# Interface replacements in an antibody Fv designed against a PTS EIIB domain

Target, a PTS EIIB type-2 domain-containing protein from Chloroflexota: MAKQIAGADVKKIVIACEAGMGSSLMVTNKLKKKVKAANLDVEVSHTSARAIPEDAQVVVVHKGLAKMALEKAPWAVIIPFDNFMNIPVFDKIIAAIQKNGIIKGIG

Starting antibody Fv: VH: QVQLQQWGAGLLKPSETLSLTCAVYGGSVSDYPWSWIRQPPGKGLEWIGEILDEDNIKYNPSLKSRVTMSVDTSKNQFSLKVSSVTAADTAVYFCARVDIDHEGFDVWGKGTTVTVSS VL: QSVLTQPPSASGTPGQRVSISCSGSSSNIGDHKVWWYQQLPGTAPKLLIFYNSWRPSGVPDRFSGSKSGTSASLAISGLRSEDEADYYCAAHDSSLDARVFGTGTKVTVL

Structure prediction before any mutation:
């Protein structure tokens, strides 16, 4: 069953990559800027997909890593993306948090 | 389309410092992480490290004590230094872009041959 | 010596299918994704496959990748003379805390 979370409950978003290195940091910084611009109190961090912290609520990950993220973080809402330059999911996540909409992951 | 040009001294004596530079054309050095990879003669590839910026650098632990990577945003370049070289550092050195979507090396320089004399 | 072992060579005639194995361990291929690179003679490597089986734009679908357990495989179907090159697998290794490359396979088109 796909996991979901109400936007008002989101306090921590994690960007996950294969090695937890520069690529996830760049994506994380872009989301941090959007969160700050929207004046939201949400923590954004990055990690390796195999070391997702237990307190991660929403995990954003490249679609090629989605299966690993589902296995390693079954408690979290897993959100795939397919292109860094076109990550509309960030705007959808931000809007859901602002309006207390539902963020639905894969699963 | 991004292209990389690389250069540096090709012949070194033991204990010298290897210094290589990679210039980025058709894009910004600030938009991607960058990597150095080397290939000893007749052998496979070895990852040296990856740099996003001066605060976010990862080195291959086998080389970490001797390696420094840096980025110069004003020149749109990134660089590698390897101190205290020996014959084991003889290789072709490549600079490369790390793709942010899939983390593979999707753009490469042409390579710089470095020979450390005995 | 690399922790990712490949056969040193493989060969085929035009139109045939050639497969290249990459044998690793739980600290690399077992827990991590696999990349494949093609290196034409005298040139830098080129990315062929990422995350086990995905192709970058511009890579023909006759190149395919797969992973099972601690091993990965690259297959080249419809072999062509321009496929004559060295092929390297790559993965992160958590024990070495580094990206690692395979030993390389020279593909010859007969």
């Amino acid at each position: 069953m796909a996991k979901q979370i109400a936007g008002a409950d989101v306090k921590k978003i994690v960007i996950a990559c294969e090695a937890g290195m520069g690529s996830s940091l760049m994506v994380t910084n872009k989301l941090k800027k959007k969160v700050k611009a929207a004046n939201l109190d949400v923590e954004v961090s990055h990690t390796s997909a195999r070391a997702i912290p237990e307190d991660a609520q929403v995990v954003v990950v490249h679609k090629g890593l989605a299966k690993m993220a589902l296995e390693k973080a079954p408690w979290a809402v897993i959100i795939p993306f397919d292109n860094f330059m076109n990550i509309p999911v960030f705007d959808k996540i931000i809007a859901a948090i602002q309006k207390n909409g539902i963020i639905k992951g894969i699963g | 389309q991004v292209q990389l040009q690389q250069w540096g001294a090709g012949l070194l004596k033991p204990s010298e410092t290897l210094s290589l530079t990679c210039a980025v054309y058709g894009g910004s050095v600030s938009d991607y992480p960058w990597s150095w990879i080397r290939q000893p003669p007749g052998k496979g590839l070895e990852w040296i490290g990856e740099i996003l910026d001066e605060d976010n650098i990862k080195y291959n632990p086998s080389l970490k004590s001797r390696v420094t990577m840096s980025v110069d945003t004003s020149k749109n370049q990134f660089s590698l230094k390897v101190s205290s070289v020996t014959a084991a550092d003889t290789a072709v050195y490549f600079c490369a872009r790390v793709d942010i979507d899939h983390e593979g090396f999707d753009v490469w320089g042409k390579g710089t041959t470095v020979t450390v004399s005995s | 010596q690399s922790v990712l072992t490949q056969p040193p060579s493989a060969s085929g005639t035009p139109g045939q299918r050639v497969s290249i194995s990459c044998s690793g361990s739980s600290s690399n291929i077992g827990d991590h994704k696999v990349w494949w690179y093609q290196q034409l003679p005298g040139t830098a490597p080129k990315l062929l496959i990422f995350y086990n089986s995905w192709r970058p734009s511009g890579v023909p679908d006759r190149f395919s990748g797969s992973k099972s357990g601690t091993s990965a495989s690259l297959a080249i179907s419809g072999l062509r003379s321009e496929d004559e090159a060295d092929y390297y697998c790559a993965a992160h290794d958590s024990s070495l805390d580094a990206r690692v490359f395979g030993t390389g396979t020279k593909v010859t088109v007969l």

The site centres on the target's C17–M21 segment and the following helix, which presents G22, S23, L25 and M26. Around it lie R50, the H62–L65 stretch and the loop bearing N83 and F84. The heavy chain (HC) mainly covers M21, the helix and the F84 loop, while the light chain (LC) meets E18, R50 and H62–L65.

Binder residues carry an HC or LC prefix, and unprefixed residues belong to the target. Numbering is sequential along each chain and follows no antibody scheme. Binding has not been measured, and all structures and outcomes here are computed predictions. Each candidate is made from, and compared with, the current lead, which is initially the starting Fv.

## CDR-H2 and the helix face

The replacement HC L52→V raises predicted affinity. Both leucine and valine at this CDR-H2 position rest against G22, L25 and M26, while elsewhere LC H32 loses a hydrogen bond to R50. A shorter hydrophobic side chain may fit the helix more comfortably, although the contacts do not establish this. The candidate becomes the current lead.

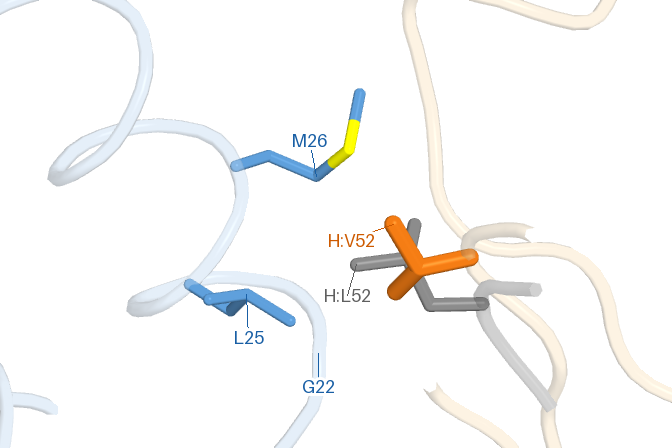
HC L52→V, with the old side chain in gray, the new one in orange and target residues G22, L25 and M26 in blue. Throughout, dashed lines are the polar contacts of just the one model drawn; only those that persist from model to model count as bonds in the text.

## Around E18, M21 and R50

With HC D99→H + HC E103→V + LC H32→E, predicted affinity falls sharply. In the current lead, the HC D99 backbone hydrogen-bonds to S23, HC E103 bonds to the backbone of E18 and A19, and LC H32 bonds to E18. The candidate cannot be placed reliably, so its contacts are unknown. Valine cannot form side-chain hydrogen bonds, and a glutamate beside E18 may be repelled, but neither effect is isolated. The replacements are dropped.

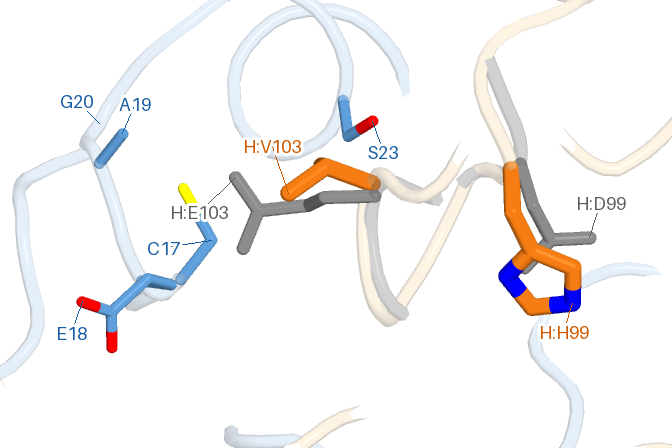
HC E103→V and HC D99→H, laid onto the earlier design's pose, with C17, E18, A19, G20 and S23.

HC Y32→F + LC D31→G + LC H32→R leaves predicted affinity about the same. HC F32 keeps the contact with M85, and LC G31 keeps a backbone hydrogen bond to R50 but no longer packs against it. LC R32 forms a salt bridge with E18, where histidine made a hydrogen bond, yet also brings positive charge close to R50. Attraction and repulsion may offset each other, and the current lead stays.

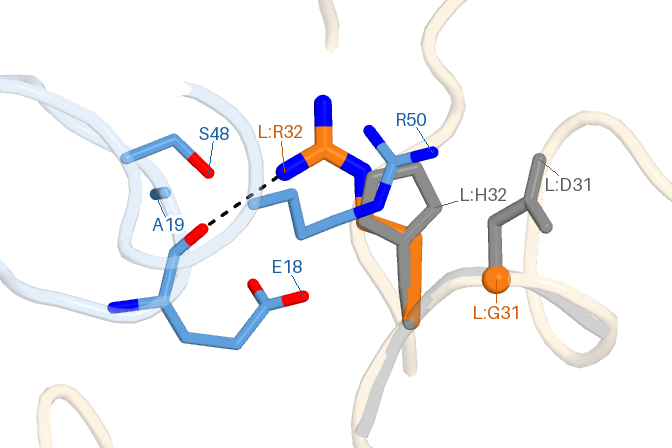
LC H32→R and LC D31→G beside E18, A19, S48 and R50.

Predicted affinity falls with HC E50→K, which is not kept. The CDR-H2 glutamate lies against M21 and accepts a hydrogen bond from the G22 backbone, whereas lysine retains only the M21 contact. Neighbours also shift, with HC V98 and HC E103 reaching M21 as HC K58 leaves it. Backbone amides at the start of a helix generally favor a nearby negative charge, which may explain the preference for glutamate.

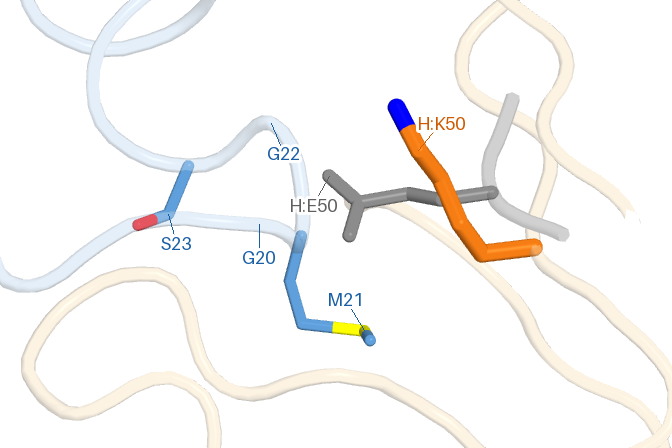
HC E50→K with the target segment from G20 to S23.

## CDR-H3 and its surroundings

For HC V98→E, predicted affinity is essentially unchanged. Valine only grazes S23, while glutamate hydrogen-bonds to it. The cost of removing water from a carboxylate may cancel the value of that bond. The current lead keeps valine.

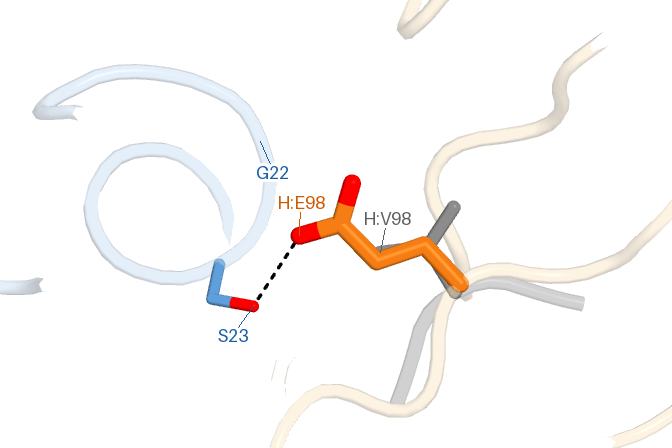
HC V98→E next to G22 and S23.

HC S30→V makes no appreciable difference to predicted affinity and is set aside. Serine and valine both sit at the margin of M26, so this CDR-H1 position appears too peripheral for added hydrophobicity to matter.

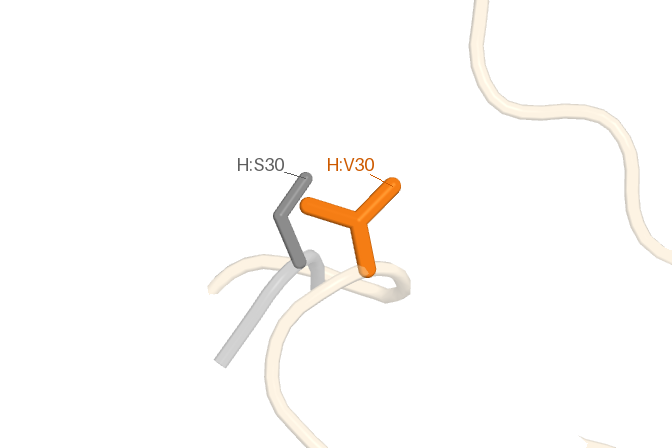
HC S30→V, with no target residue near enough to be drawn.

Under HC H102→M, predicted affinity rises. Neither side chain makes a persistent contact with the target. Its CDR-H3 neighbours gain some, HC D101 with H62 and HC E103 with S23, while HC V52 loses M26 and the HC D99 backbone loses its bond to S23. The benefit may therefore be indirect, arising from the shape of the loop. Methionine is carried forward in the current lead.

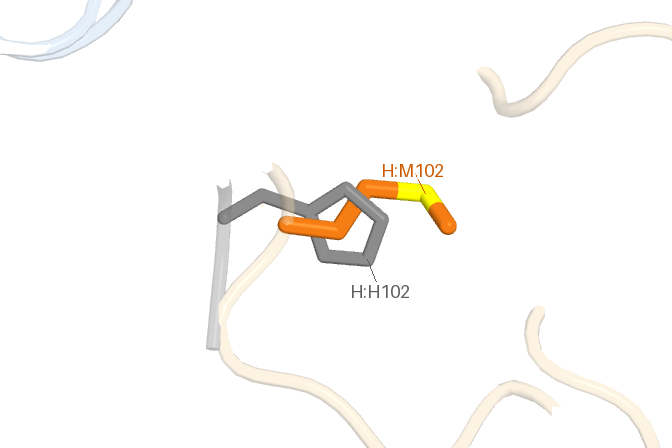
HC H102→M, with no target residue within drawing distance.

HC I100→S causes a large fall in predicted affinity. Isoleucine spans S23, M26 and F84, linking the target's helix to its F84 loop, whereas serine reaches only F84. A small polar group probably leaves this largely hydrophobic patch poorly filled. Because the replacement is made alone, the loss can be assigned to this position, and isoleucine stays.

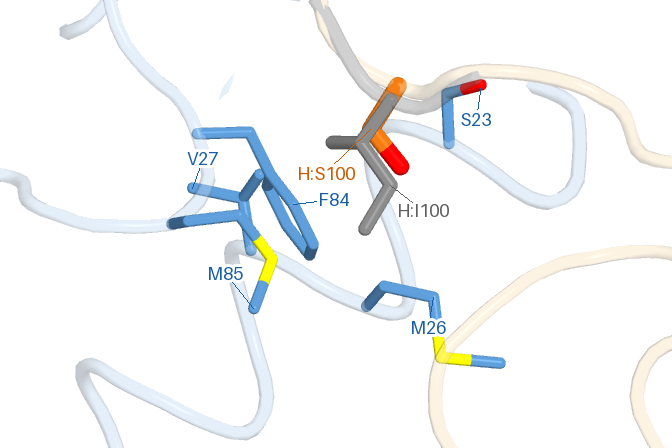
HC I100→S among S23, M26, V27, F84 and M85.

## From M21 to H62 and the F84 loop

The candidate HC E50→W + LC F50→N + LC Y51→T shows a steep fall in predicted affinity and is discarded. No dependable binding geometry emerges for it. In the current lead, HC E50 bonds to the G22 backbone, the framework residue LC F50 skims H62, and LC Y51 of CDR-L2 covers H62, G64 and L65. Tryptophan may crowd the start of the helix, and the smaller LC residues give up aromatic surface, but their shares of the loss cannot be separated.

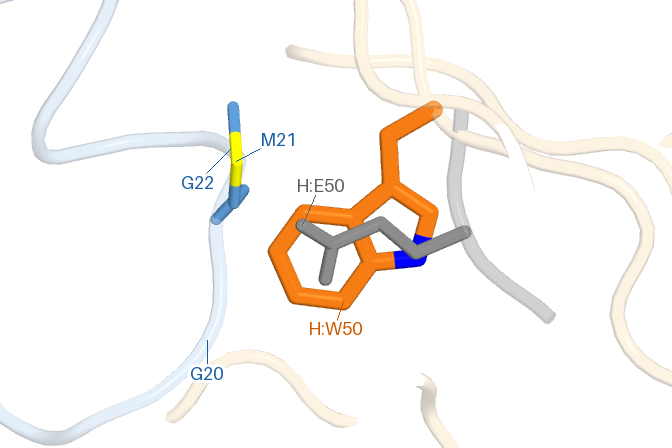
HC E50→W near G20, M21 and G22.

With HC D101→N, predicted affinity holds roughly level. Both residues contact N83 and F84 and hydrogen-bond to the F84 backbone. Asparagine gives up the H62 contact and adds a hydrogen bond to N83, apparently an even exchange in this background. The current lead retains aspartate.

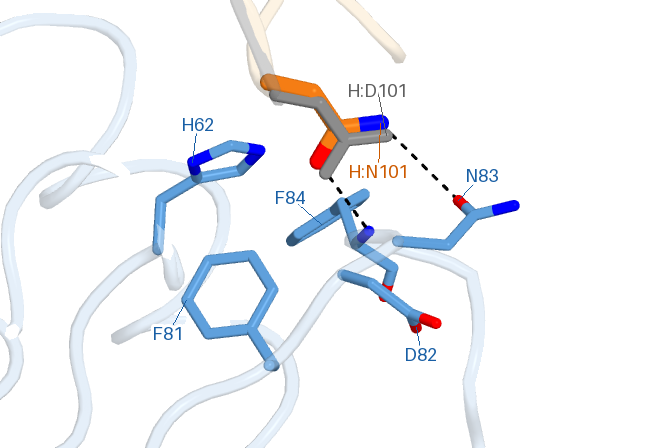
HC D101→N with H62 and the F81–F84 segment.

HC E103→D has little effect on predicted affinity and is not adopted. Glutamate touches C17, E18 and S23 and bonds to the E18 backbone. The shorter aspartate instead hydrogen-bonds to S23, and LC D31 gains contact with R50. The position seems to accommodate either acid, perhaps because each finds a polar partner.

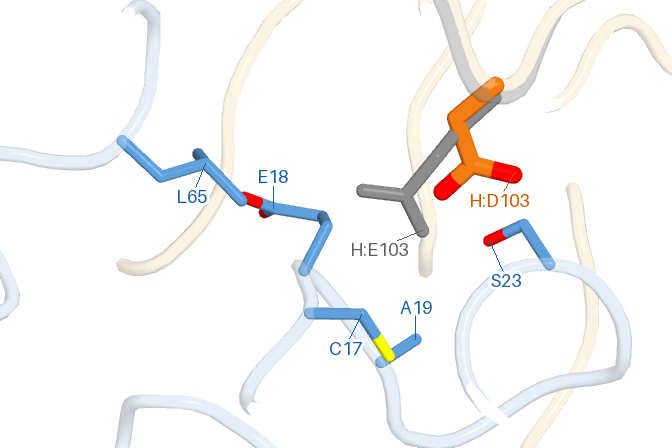
HC E103→D with C17, E18, A19, S23 and L65.

## The flanks at L25, R50 and F84

Predicted affinity rises for HC N56→H + LC H32→Y, and both replacements enter the current lead. HC H56 in CDR-H2 lies against L25, as asparagine did. LC Y32 in CDR-L1 exchanges histidine's hydrogen bonds to E18 and R50 for packing against both residues. Either new ring could improve the surface fit, so neither earns the credit alone. The lost hydrogen bonds appear dispensable in this combination.

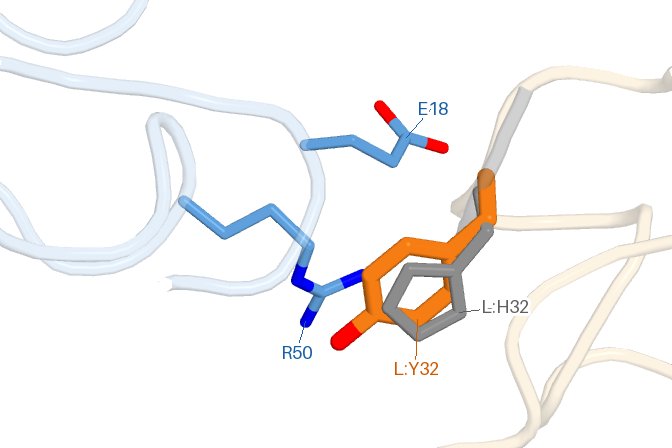
LC H32→Y beside E18 and R50.

When HC D101→N is made in this updated lead, predicted affinity falls. Asparagine again bonds to N83 and the F84 backbone and loses H62, but now it also loses packing against F84, and HC E103 loses a hydrogen bond to S23. These further losses may tip a previously neutral exchange, suggesting that tolerance of a replacement depends on its background. Aspartate remains.

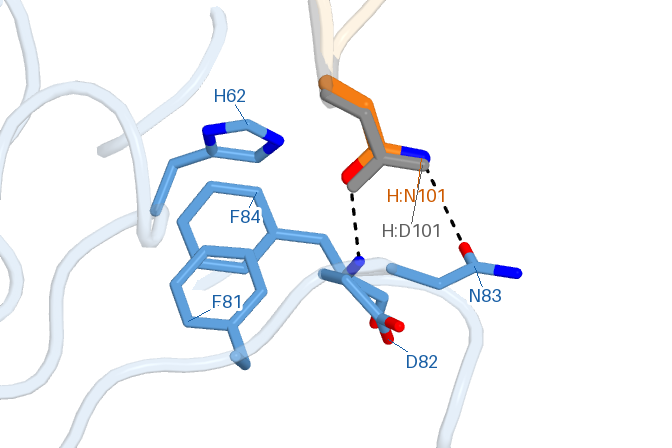
HC D101→N in the updated background, with H62, F81, D82, N83 and F84.

HC Y32→M + HC D101→L lowers predicted affinity markedly, and neither is kept. HC position 32 makes only glancing contact before and after. HC L101 lies against F81, N83, F84 and I87, but lacks aspartate's H62 contact and its bond to the F84 backbone. HC V52 and HC I100 gain helix contacts, while HC E103 loses its bond to S23. Extra nonpolar contact may be poor compensation for an unpartnered backbone amide, although a cost from the methionine cannot be excluded.

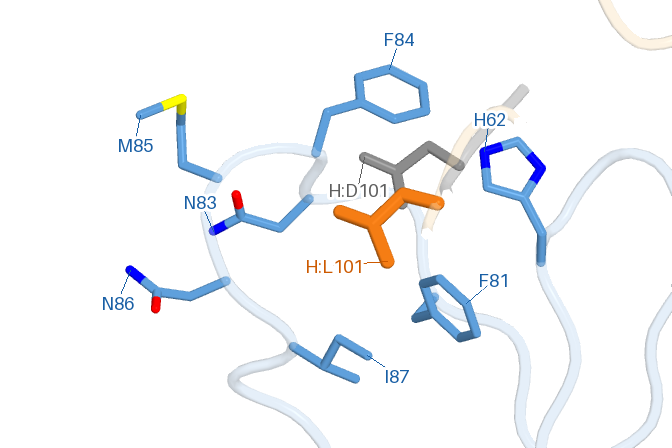
HC D101→L with nearby target residues, including H62, F81, N83, F84 and I87.

After LC D31→F, predicted affinity is much as before. In the current lead, aspartate only brushes R50 and M68. Phenylalanine leans on R50 and bonds to it through its own backbone, while LC Y32 reaches A19 and LC H92 reaches M21. The added contacts bring no clear benefit, for reasons they do not reveal, and the candidate is set aside.

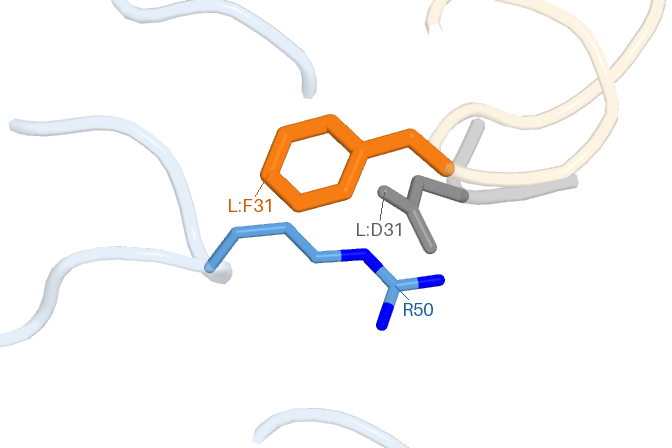
LC D31→F next to R50.

HC S30→T + HC I100→V + LC Y32→A raises predicted affinity and becomes the current lead. HC T30 remains at the fringe of M26, and HC V100 preserves isoleucine's contacts with S23, M26 and F84, which serine did not. LC A32 keeps R50 but leaves E18. Elsewhere, LC D31 gains a salt bridge with K72, and HC E103 loses its bond to S23, so that bond is unlikely to be essential. Alanine may let CDR-L1 settle differently, but the gain belongs to the combination.

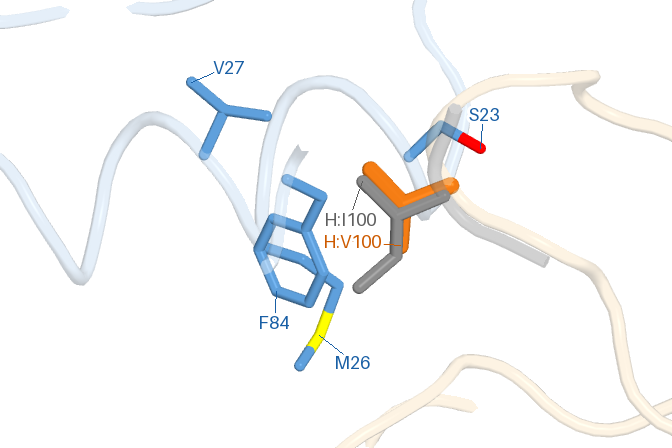
HC I100→V among S23, M26, V27 and F84.

With HC V52→T + LC A32→D, predicted affinity falls steeply, and the current lead stands. HC V52 normally rests on G22 and L25, and LC A32 on R50, but the candidate's placement is too uncertain to assign contacts. Threonine brings a hydroxyl to a nonpolar surface, and aspartate may be repelled by E18 despite the nearby R50. The earlier candidate with an acid at LC position 32 also fares badly, though neither tests that charge alone.

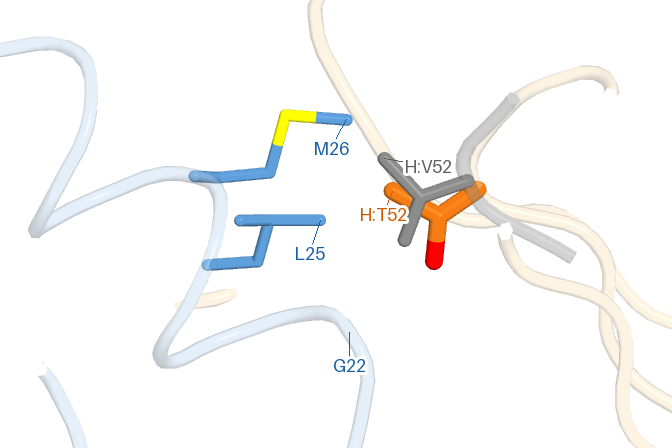
HC V52→T with G22, L25 and M26.

## The assembled interface

The best design of the series: VH: QVQLQQWGAGLLKPSETLSLTCAVYGGSVTDYPWSWIRQPPGKGLEWIGEIVDEDHIKYNPSLKSRVTMSVDTSKNQFSLKVSSVTAADTAVYFCARVDVDMEGFDVWGKGTTVTVSS VL: QSVLTQPPSASGTPGQRVSISCSGSSSNIGDAKVWWYQQLPGTAPKLLIFYNSWRPSGVPDRFSGSKSGTSASLAISGLRSEDEADYYCAAHDSSLDARVFGTGTKVTVL

It carries HC S30→T + HC L52→V + HC N56→H + HC I100→V + HC H102→M + LC H32→A relative to the start. Its predicted affinity is far higher, and its interface is modelled with confidence.

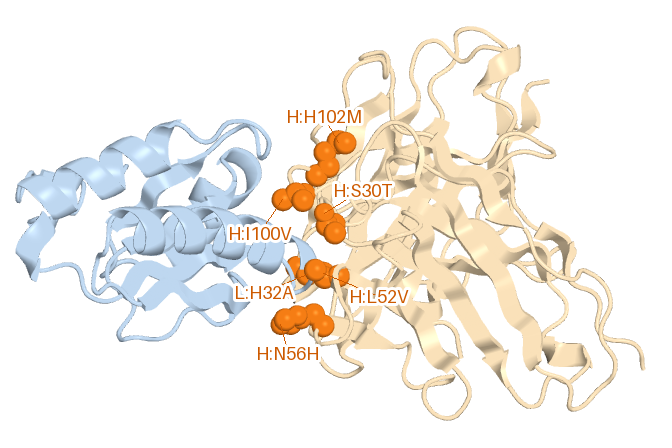
The whole final complex, with the target in pale blue, the binder in pale orange and side chains that differ from the start as orange spheres.

On the target's helix, the predictions favor compact hydrophobic side chains: valine at HC 52 against G22 and L25, and valine or isoleucine at HC 100 between M26 and F84. They also favor acids that meet the target's backbone, with HC E50 at G22 and HC D101 at F84, while HC 103 accepts either glutamate or aspartate. Methionine is preferred to histidine at HC 102, apparently for indirect reasons, and histidine at HC 56 is compatible with L25.

On the light chain, LC K33 and LC W35 cover E18, and LC Y51 and LC W54 cover H62–L65. These contacts appear in both the starting and best designs, although none is tested alone. LC 31 and HC 30 tolerate varied side chains, and LC 32 accepts residues as different as tyrosine and alanine.

The predictions argue most directly against serine at HC 100, lysine at HC 50 and, depending on background, asparagine at HC 101. Less certainly, since the evidence comes from combined replacements, they disfavor an acid at LC 32, a polar residue at HC 52, nonpolar substitutes for the acids at HC 50, 101 and 103, and loss of the aromatic rings facing H62.